This site presents a mixed chemical problem: a binder has to cover exposed methionine, isoleucine and proline side chains while also satisfying the acidic residues around them, which are costly to shield from water without a polar partner. The target was a DUF952 domain-containing protein from Paracholeplasma, and the binder was a nanobody. Every structure and binding effect described here came from computation, with none measured.

Target sequence: MIIVNMPMALIDEQPLGISLLENNPFIHASTPELFHRVLPKLIDKTDLAIILIDETKLDSVVKYEDKNNNQLFYPHIYGPINRAAIVSIHPFVVKDGQWIPPERIASDFEF

Starting nanobody: QVQLQESGGGLVQAGGSLRLSCAASGTILRFSVMGWYRQAPGKERELVASITSGGIALYADSVKGRFTISRDNAKNTVYLQMNSLKPEDTAVYYCAVTNWSSNINGPSTTYWGQGTQVTVSS

A model of the two together, with the target as the first chain:
Amino acid sequence: MIIVNMPMALIDEQPLGISLLENNPFIHASTPELFHRVLPKLIDKTDLAIILIDETKLDSVVKYEDKNNNQLFYPHIYGPINRAAIVSIHPFVVKDGQWIPPERIASDFEF
Amino acid sequence: QVQLQESGGGLVQAGGSLRLSCAASGTILRFSVMGWYRQAPGKERELVASITSGGIALYADSVKGRFTISRDNAKNTVYLQMNSLKPEDTAVYYCAVTNWSSNINGPSTTYWGQGTQVTVSS
């Protein structure tokens, strides 16, 4: 399972994520194990969605890459996200400066 | 600029229903997101529900199954049907519209209504 955060306004795109690809060859993703490292970049943003993806159902190529040379390999989706690969979409909710994970998936994340 | 006019708040018994409406005037862009937020005394404003221009709705877990958001793009109006109301739903409810430019990588602007009080008595 991999995780994409994007503006809420984009979640009804067909194909999903096409606007993000206008300025980047891939869509940034994370994993439940690495998500805590991405949180500081997301906490101050409004109107975000969190999208859970089964990467085995993605039509687009996924590459795990270490762009920062720190031995942390993040999934990068080289193309749009087909709807069949989407497990679920949730609002990205922050309360008191802390991310509130959706109840259904809260146990999948490590902090 | 976008102006928002909210209506439909009030006092209701637990288990009851209310319907909130919010009419938006001004420039509403194609990638707009309309939504409802609430703020109880001593708490931060929190998302209740939001809806895209294409009609995709997302809900906070605390209201899922009880609240329904809907949107009339022709009238630039968003609605919140609140059923099975609980005392913990008591708050000021704010309508919000977030406009994204035609370039989604450009700036976004969020406009807020004045708020409407919802009070749920036990």

Residues are numbered sequentially along each chain, without an antibody numbering scheme. Each mutant was built on, and compared with, the best design so far, called the parent.

## L58F and I104P

Combining L58F in CDR2 with I104P in CDR3 weakened the modelled interaction. The parent's L58 lay against a largely nonpolar patch formed by target M8, I11, I89, H90 and P91, while its I104 touched target L10. The mutant could not be placed reliably, and the pairing left open whether the bulky ring or the rigid proline was responsible. Neither was kept.

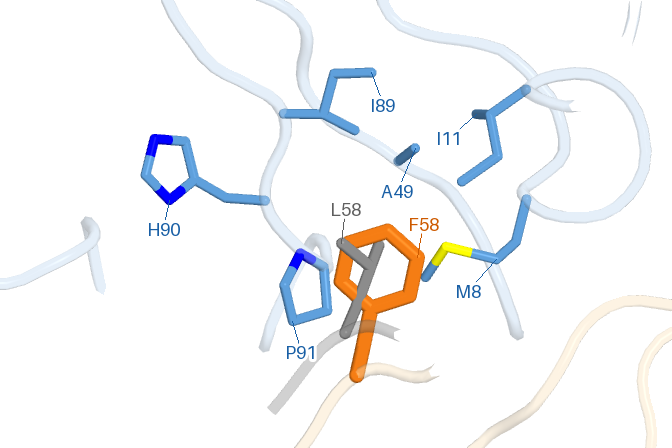
L58F near target M8, I11, I89, H90 and P91, with the old side chain gray, the new one orange and target residues blue. The close-ups each come from a single predicted structure, whose polar contacts are dashed; the text counts only contacts that most of the models share.

## G54L and L58I

The CDR2 double mutant G54L/L58I was predicted to bind more weakly and was dropped. The backbone of G54 had hydrogen-bonded to target D12. Leucine added nonpolar bulk beside that acid, while isoleucine moved the branch point at 58 closer to the backbone. With no dependable pose, their effects could not be separated.

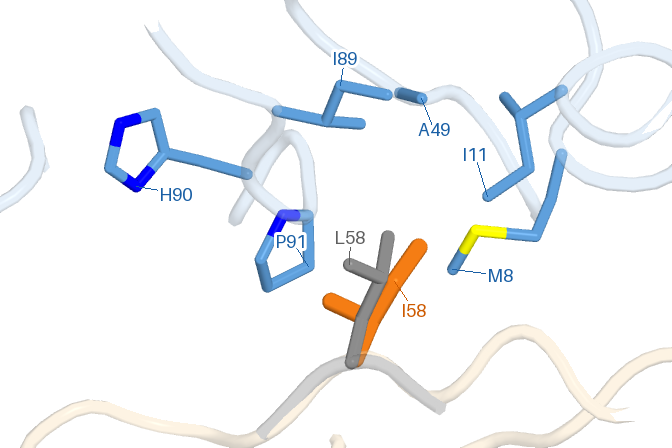
L58I laid onto the parent's pose, near target M8, I11, I89, H90 and P91.

## L58F

On its own, L58F also made the modelled interaction weaker and was discarded. Leucine's contacts with the patch around target M8 and P91 gave way to an uncertain placement. Phenylalanine is also hydrophobic, so the patch probably selects for shape as well.

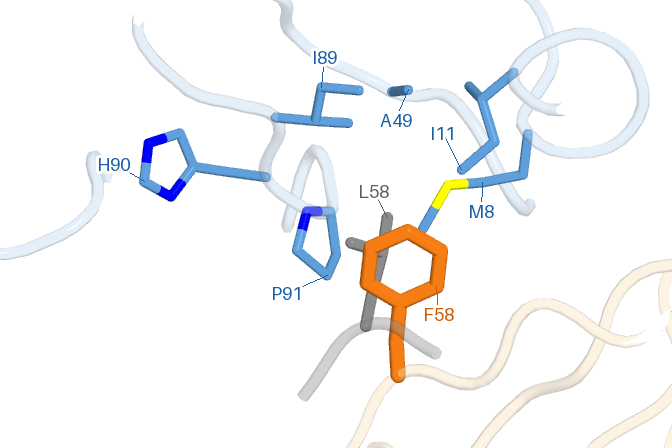
L58F beside target M8, I11, A49, I89, H90 and P91.

## F31K

F31K, in CDR1, was predicted to bind more tightly. Phenylalanine had only grazed target A9, whereas lysine formed a salt bridge with target E13 and a hydrogen bond to target S19. A flexible, positively charged side chain apparently suited this polar edge better than a ring. The mutant became the parent.

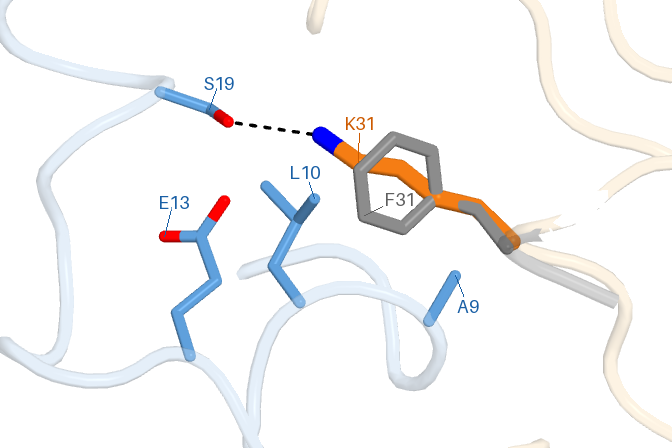
F31K with target A9, L10, E13 and S19.

## K31G

With K31G, the modelled interaction got weaker. Glycine gave up the bonds to target E13 and S19, leaving only a marginal contact with target A9. This suggested that lysine contributed something of its own beyond the removal of phenylalanine, and K31 stayed.

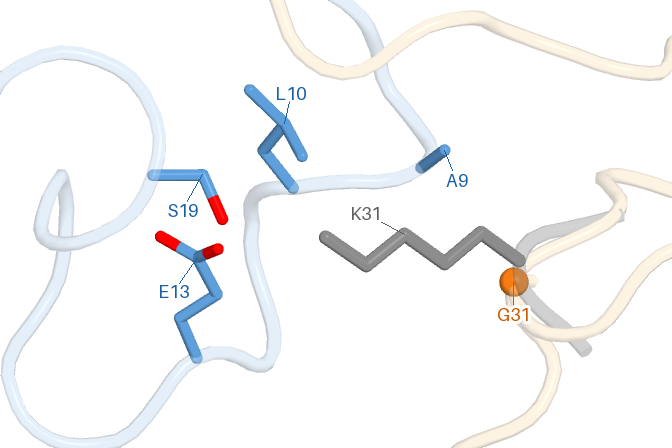
K31G with target A9, L10, E13 and S19.

## L58R

L58R was predicted to bind far more weakly and was rejected. Leucine had rested against target M8, I11, I89 and P91, and the arginine mutant had no credible pose. Burying a long, charged side chain on this nonpolar surface was probably expensive.

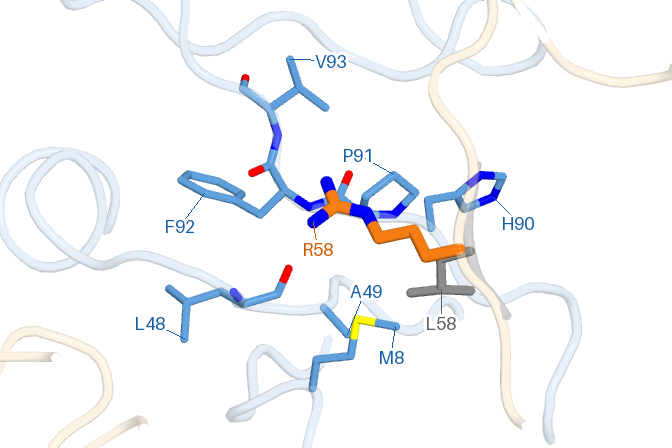
L58R laid onto the parent's pose, near target M8, A49, H90 and P91.

## T98L

The modelled interaction grew stronger with T98L in CDR3, which was carried forward. Threonine's hydrogen bond to target D47 gave way to leucine lying against the same residue. Binder S50 also lost contact with target M8, and binder I104 with target P7. Leucine may have filled the space better, though the contacts alone did not explain the gain.

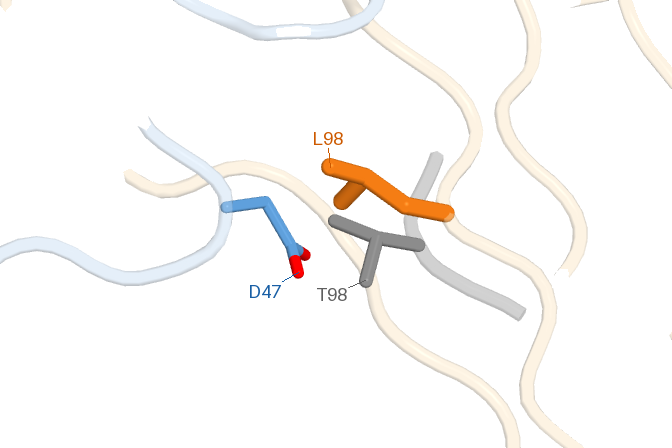
T98L beside target D47.

## V33T and G54R

Together, V33T in CDR1 and G54R in CDR2 made the modelled interaction much weaker, and the pair was dropped. V33 had covered target M8 and A9, and the G54 backbone had bonded to target D12. No reliable pose emerged. Threonine's hydroxyl may have been poorly suited to that nonpolar spot, but neither mutation was isolated.

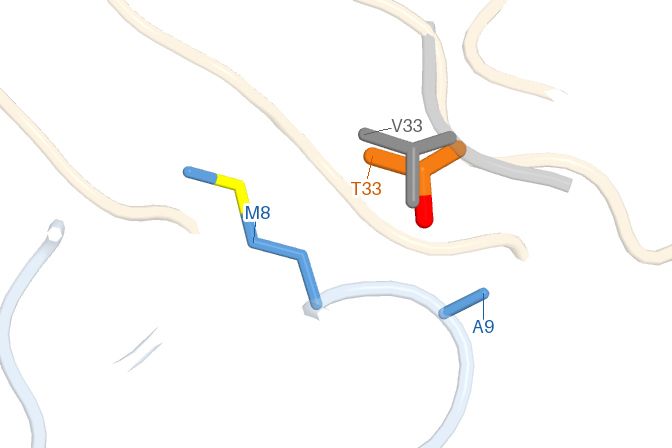
V33T laid onto the parent's pose, near target M8 and A9.

## S53R

S53R, in CDR2, was predicted to bind more tightly and became the parent. Serine and arginine alike only brushed target D12, and binder W100 lost its contact with target A9. No new bond accounted for the result, although longer-range attraction to this acidic region was a possibility.

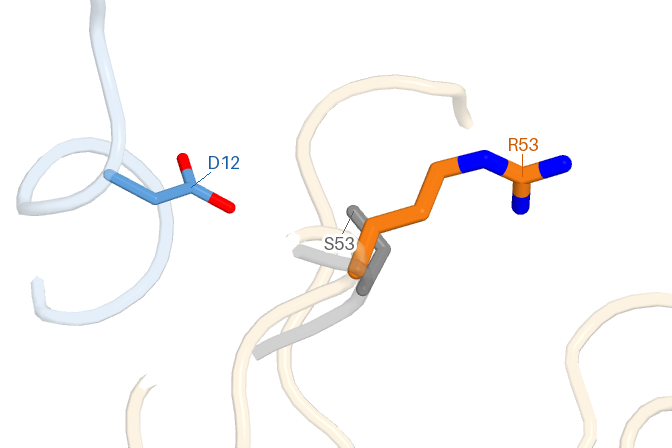
S53R near target D12.

## K31H

Predicted binding was weaker for K31H, so lysine was retained. Histidine kept the contact with target L10 but lost the salt bridge to target E13, while binder W100 traded target S19 for A9. Shorter and mostly uncharged at neutral pH, histidine was probably a poor substitute near an acid.

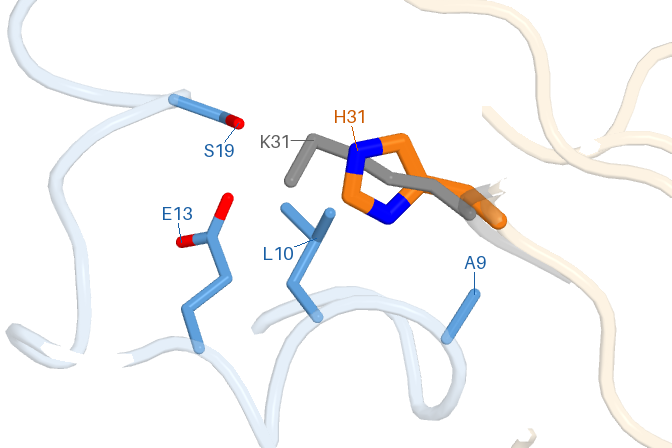
K31H with target A9, L10, E13 and S19.

## A57T and N99Q

Pairing A57T in CDR2 with N99Q in CDR3 strengthened the modelled interaction, and both were kept. Neither position made a stable contact with the target before or after, and binder K31 lost its salt bridge to target E13. The contacts offered no explanation, and neither mutation could be credited alone.

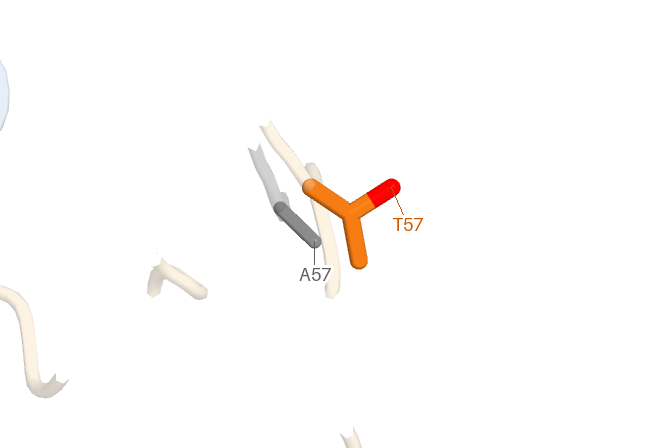
A57T, with no target residue close enough to be drawn.

## T52H

The CDR2 mutant T52H was predicted to bind much more weakly and was discarded. Threonine had sat against target I11 and D12 while hydrogen-bonding to D12. The histidine mutant could not be positioned with confidence, suggesting that its ring was too large to reproduce this compact arrangement.

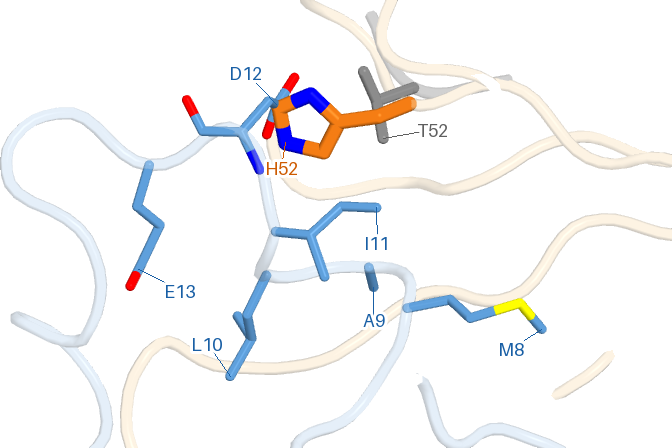
T52H laid onto the parent's pose, near target M8, I11, D12 and E13.

## G54R and S102G

G54R with the CDR3 mutation S102G gave a stronger modelled interaction, and both were carried forward. R54 kept the backbone hydrogen bond to target D12, added a bond to the D12 backbone, and lay along target D12 and Q14. Position 102 lost a faint contact with target N23. Elsewhere, binder I104 reached target L20, and binder Y37 lost its bond to the target T46 backbone.

The new contacts made arginine a plausible contributor, but it was not tested alone. Its earlier result with V33T may have reflected that partner or the different parent.

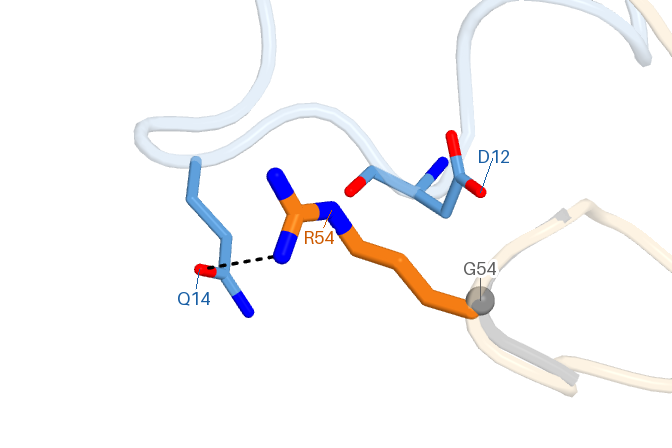
G54R with target D12 and Q14.

## S108N

S108N, in CDR3, weakened the modelled interaction and was not kept. Serine had hydrogen-bonded to target D47 through both its backbone and its side chain. Asparagine kept the side-chain bond and close contact but lost the backbone bond, perhaps because its larger group held the loop farther away.

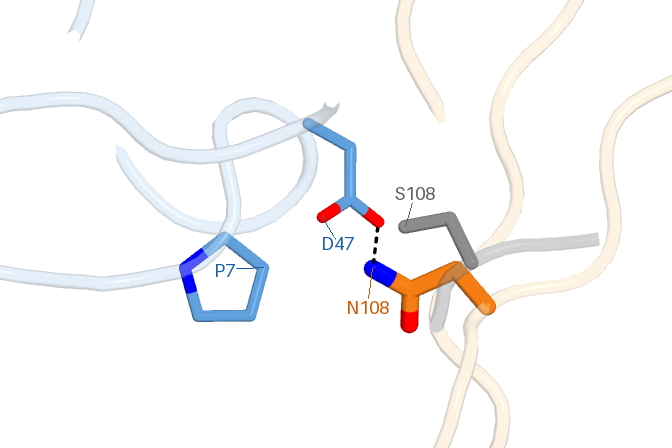
S108N near target P7 and D47.

## L98F

Predicted binding fell sharply with L98F, and leucine stayed. Phenylalanine touched target M8 as well as D47, and binder E44 gained a hydrogen bond to the target D96 backbone. However, binder K31 lost a salt bridge it had by then formed with target E22, and binder S108 lost its backbone bond to D47. The ring probably exceeded the available room and displaced its neighbors.

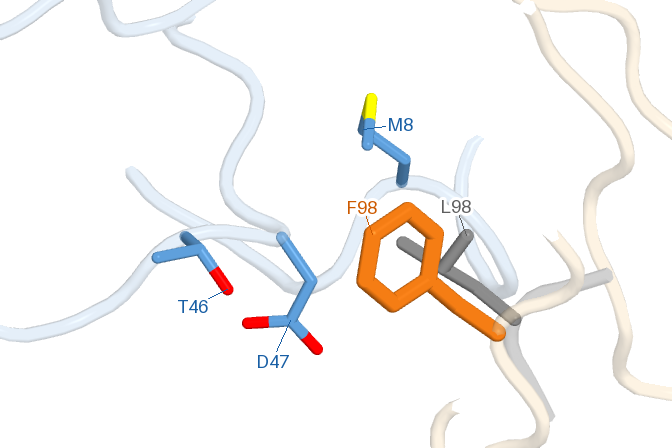
L98F with target M8, T46 and D47.

## S108Y

S108Y was predicted to bind far more weakly and was rejected. Serine's two hydrogen bonds to target D47 gave way to an unresolved pose. Tyrosine also has a hydroxyl, but carries it much farther from the backbone. As with asparagine, size was the likely obstacle.

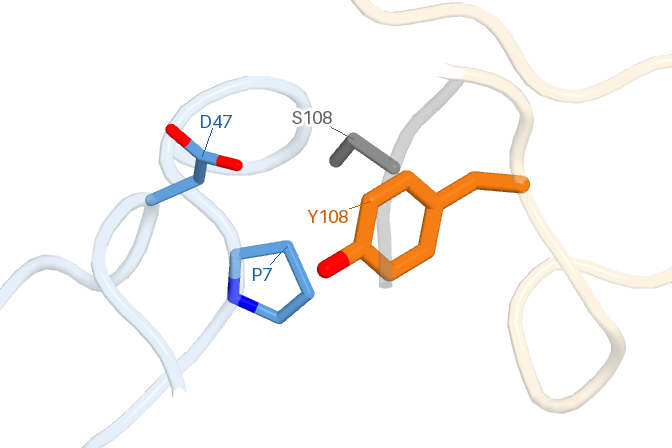
S108Y laid onto the parent's pose, near target P7 and D47.

## L58M and N105Y

The modelled interaction became much weaker when L58M was combined with N105Y in CDR3, and neither was kept. Methionine held most of leucine's contacts, exchanging target I89 for A49. Tyrosine lay against target K41 and L42, whereas asparagine had only skimmed target K45. Binder S108 again lost its backbone bond to target D47, which may have outweighed the added contacts, though neither mutation could be singled out.

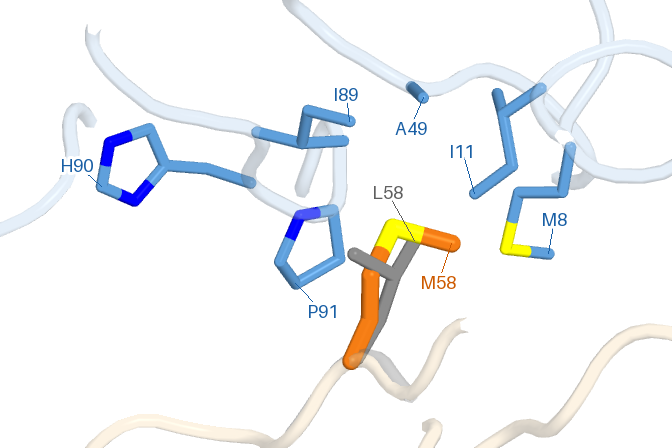
L58M with target M8, I11, A49, I89, H90 and P91.

## S32T

For S32T in CDR1, predicted binding was weaker, and serine was retained. Both residues made only glancing contact with target A9. Next door, binder K31 lost target S19 and E22 and regained E13, while binder E44 gained a bond to the target D96 backbone. The extra methyl group may have steered the lysine into a less favorable arrangement.

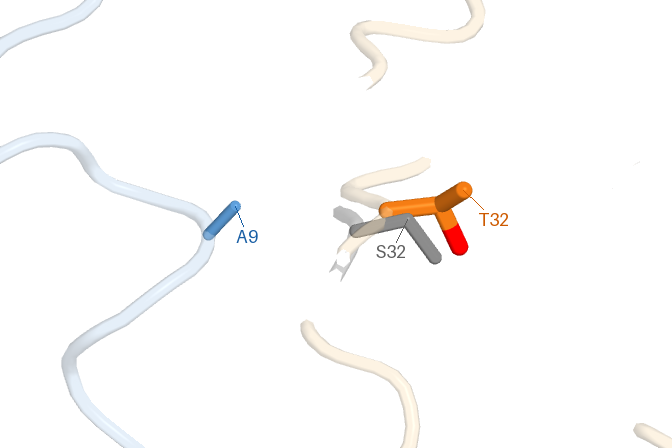
S32T near target A9.

## What the target wants from a binder

The best design carried F31K, S53R, G54R, A57T, T98L, N99Q and S102G. It was predicted to bind far more tightly than the starting nanobody, with a confidently modelled interface.

Final nanobody: QVQLQESGGGLVQAGGSLRLSCAASGTILRKSVMGWYRQAPGKERELVASITRRGITLYADSVKGRFTISRDNAKNTVYLQMNSLKPEDTAVYYCAVLQWSGNINGPSTTYWGQGTQVTVSS

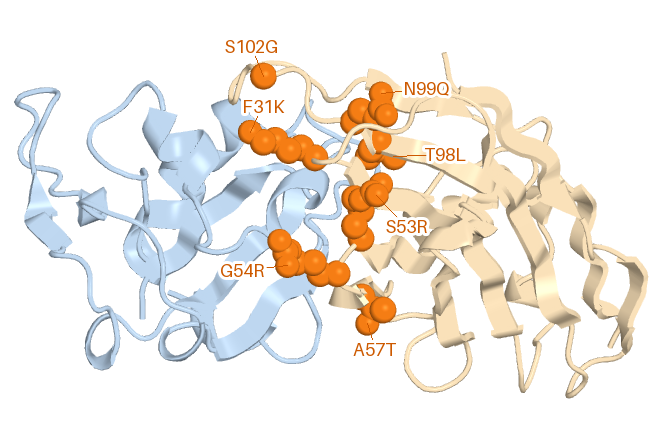
The final complex, with the target pale blue, the binder pale orange and side chains that differ from the start as orange spheres.

The predictions favored a closely fitted nonpolar center. Binder V33, L47, I56 and L58 together covered target M8, A9, I11 and the I89–P91 strand, while binder W100 and I104 reached target L10 and L20, respectively. Leucine was preferred at binder position 58, and over both threonine and phenylalanine at 98.

Around that center, the predictions favored basic side chains near the target's acids: lysine at binder position 31, reaching target S19 and E22, and arginines at 53 and 54 near target D12, though R54 was only tested in pairs. Small hydroxyl residues suited the close hydrogen bonds, with binder T52 at target D12 and binder S108 at target D47.

The changes to avoid, according to the predictions, were arginine at binder position 58, rings at 52, 58, 98 or 108, loss of the charge at 31, and even modest enlargement of S32 or S108. Extra contacts were a poor bargain when the S108 backbone bond to target D47 was lost along the way.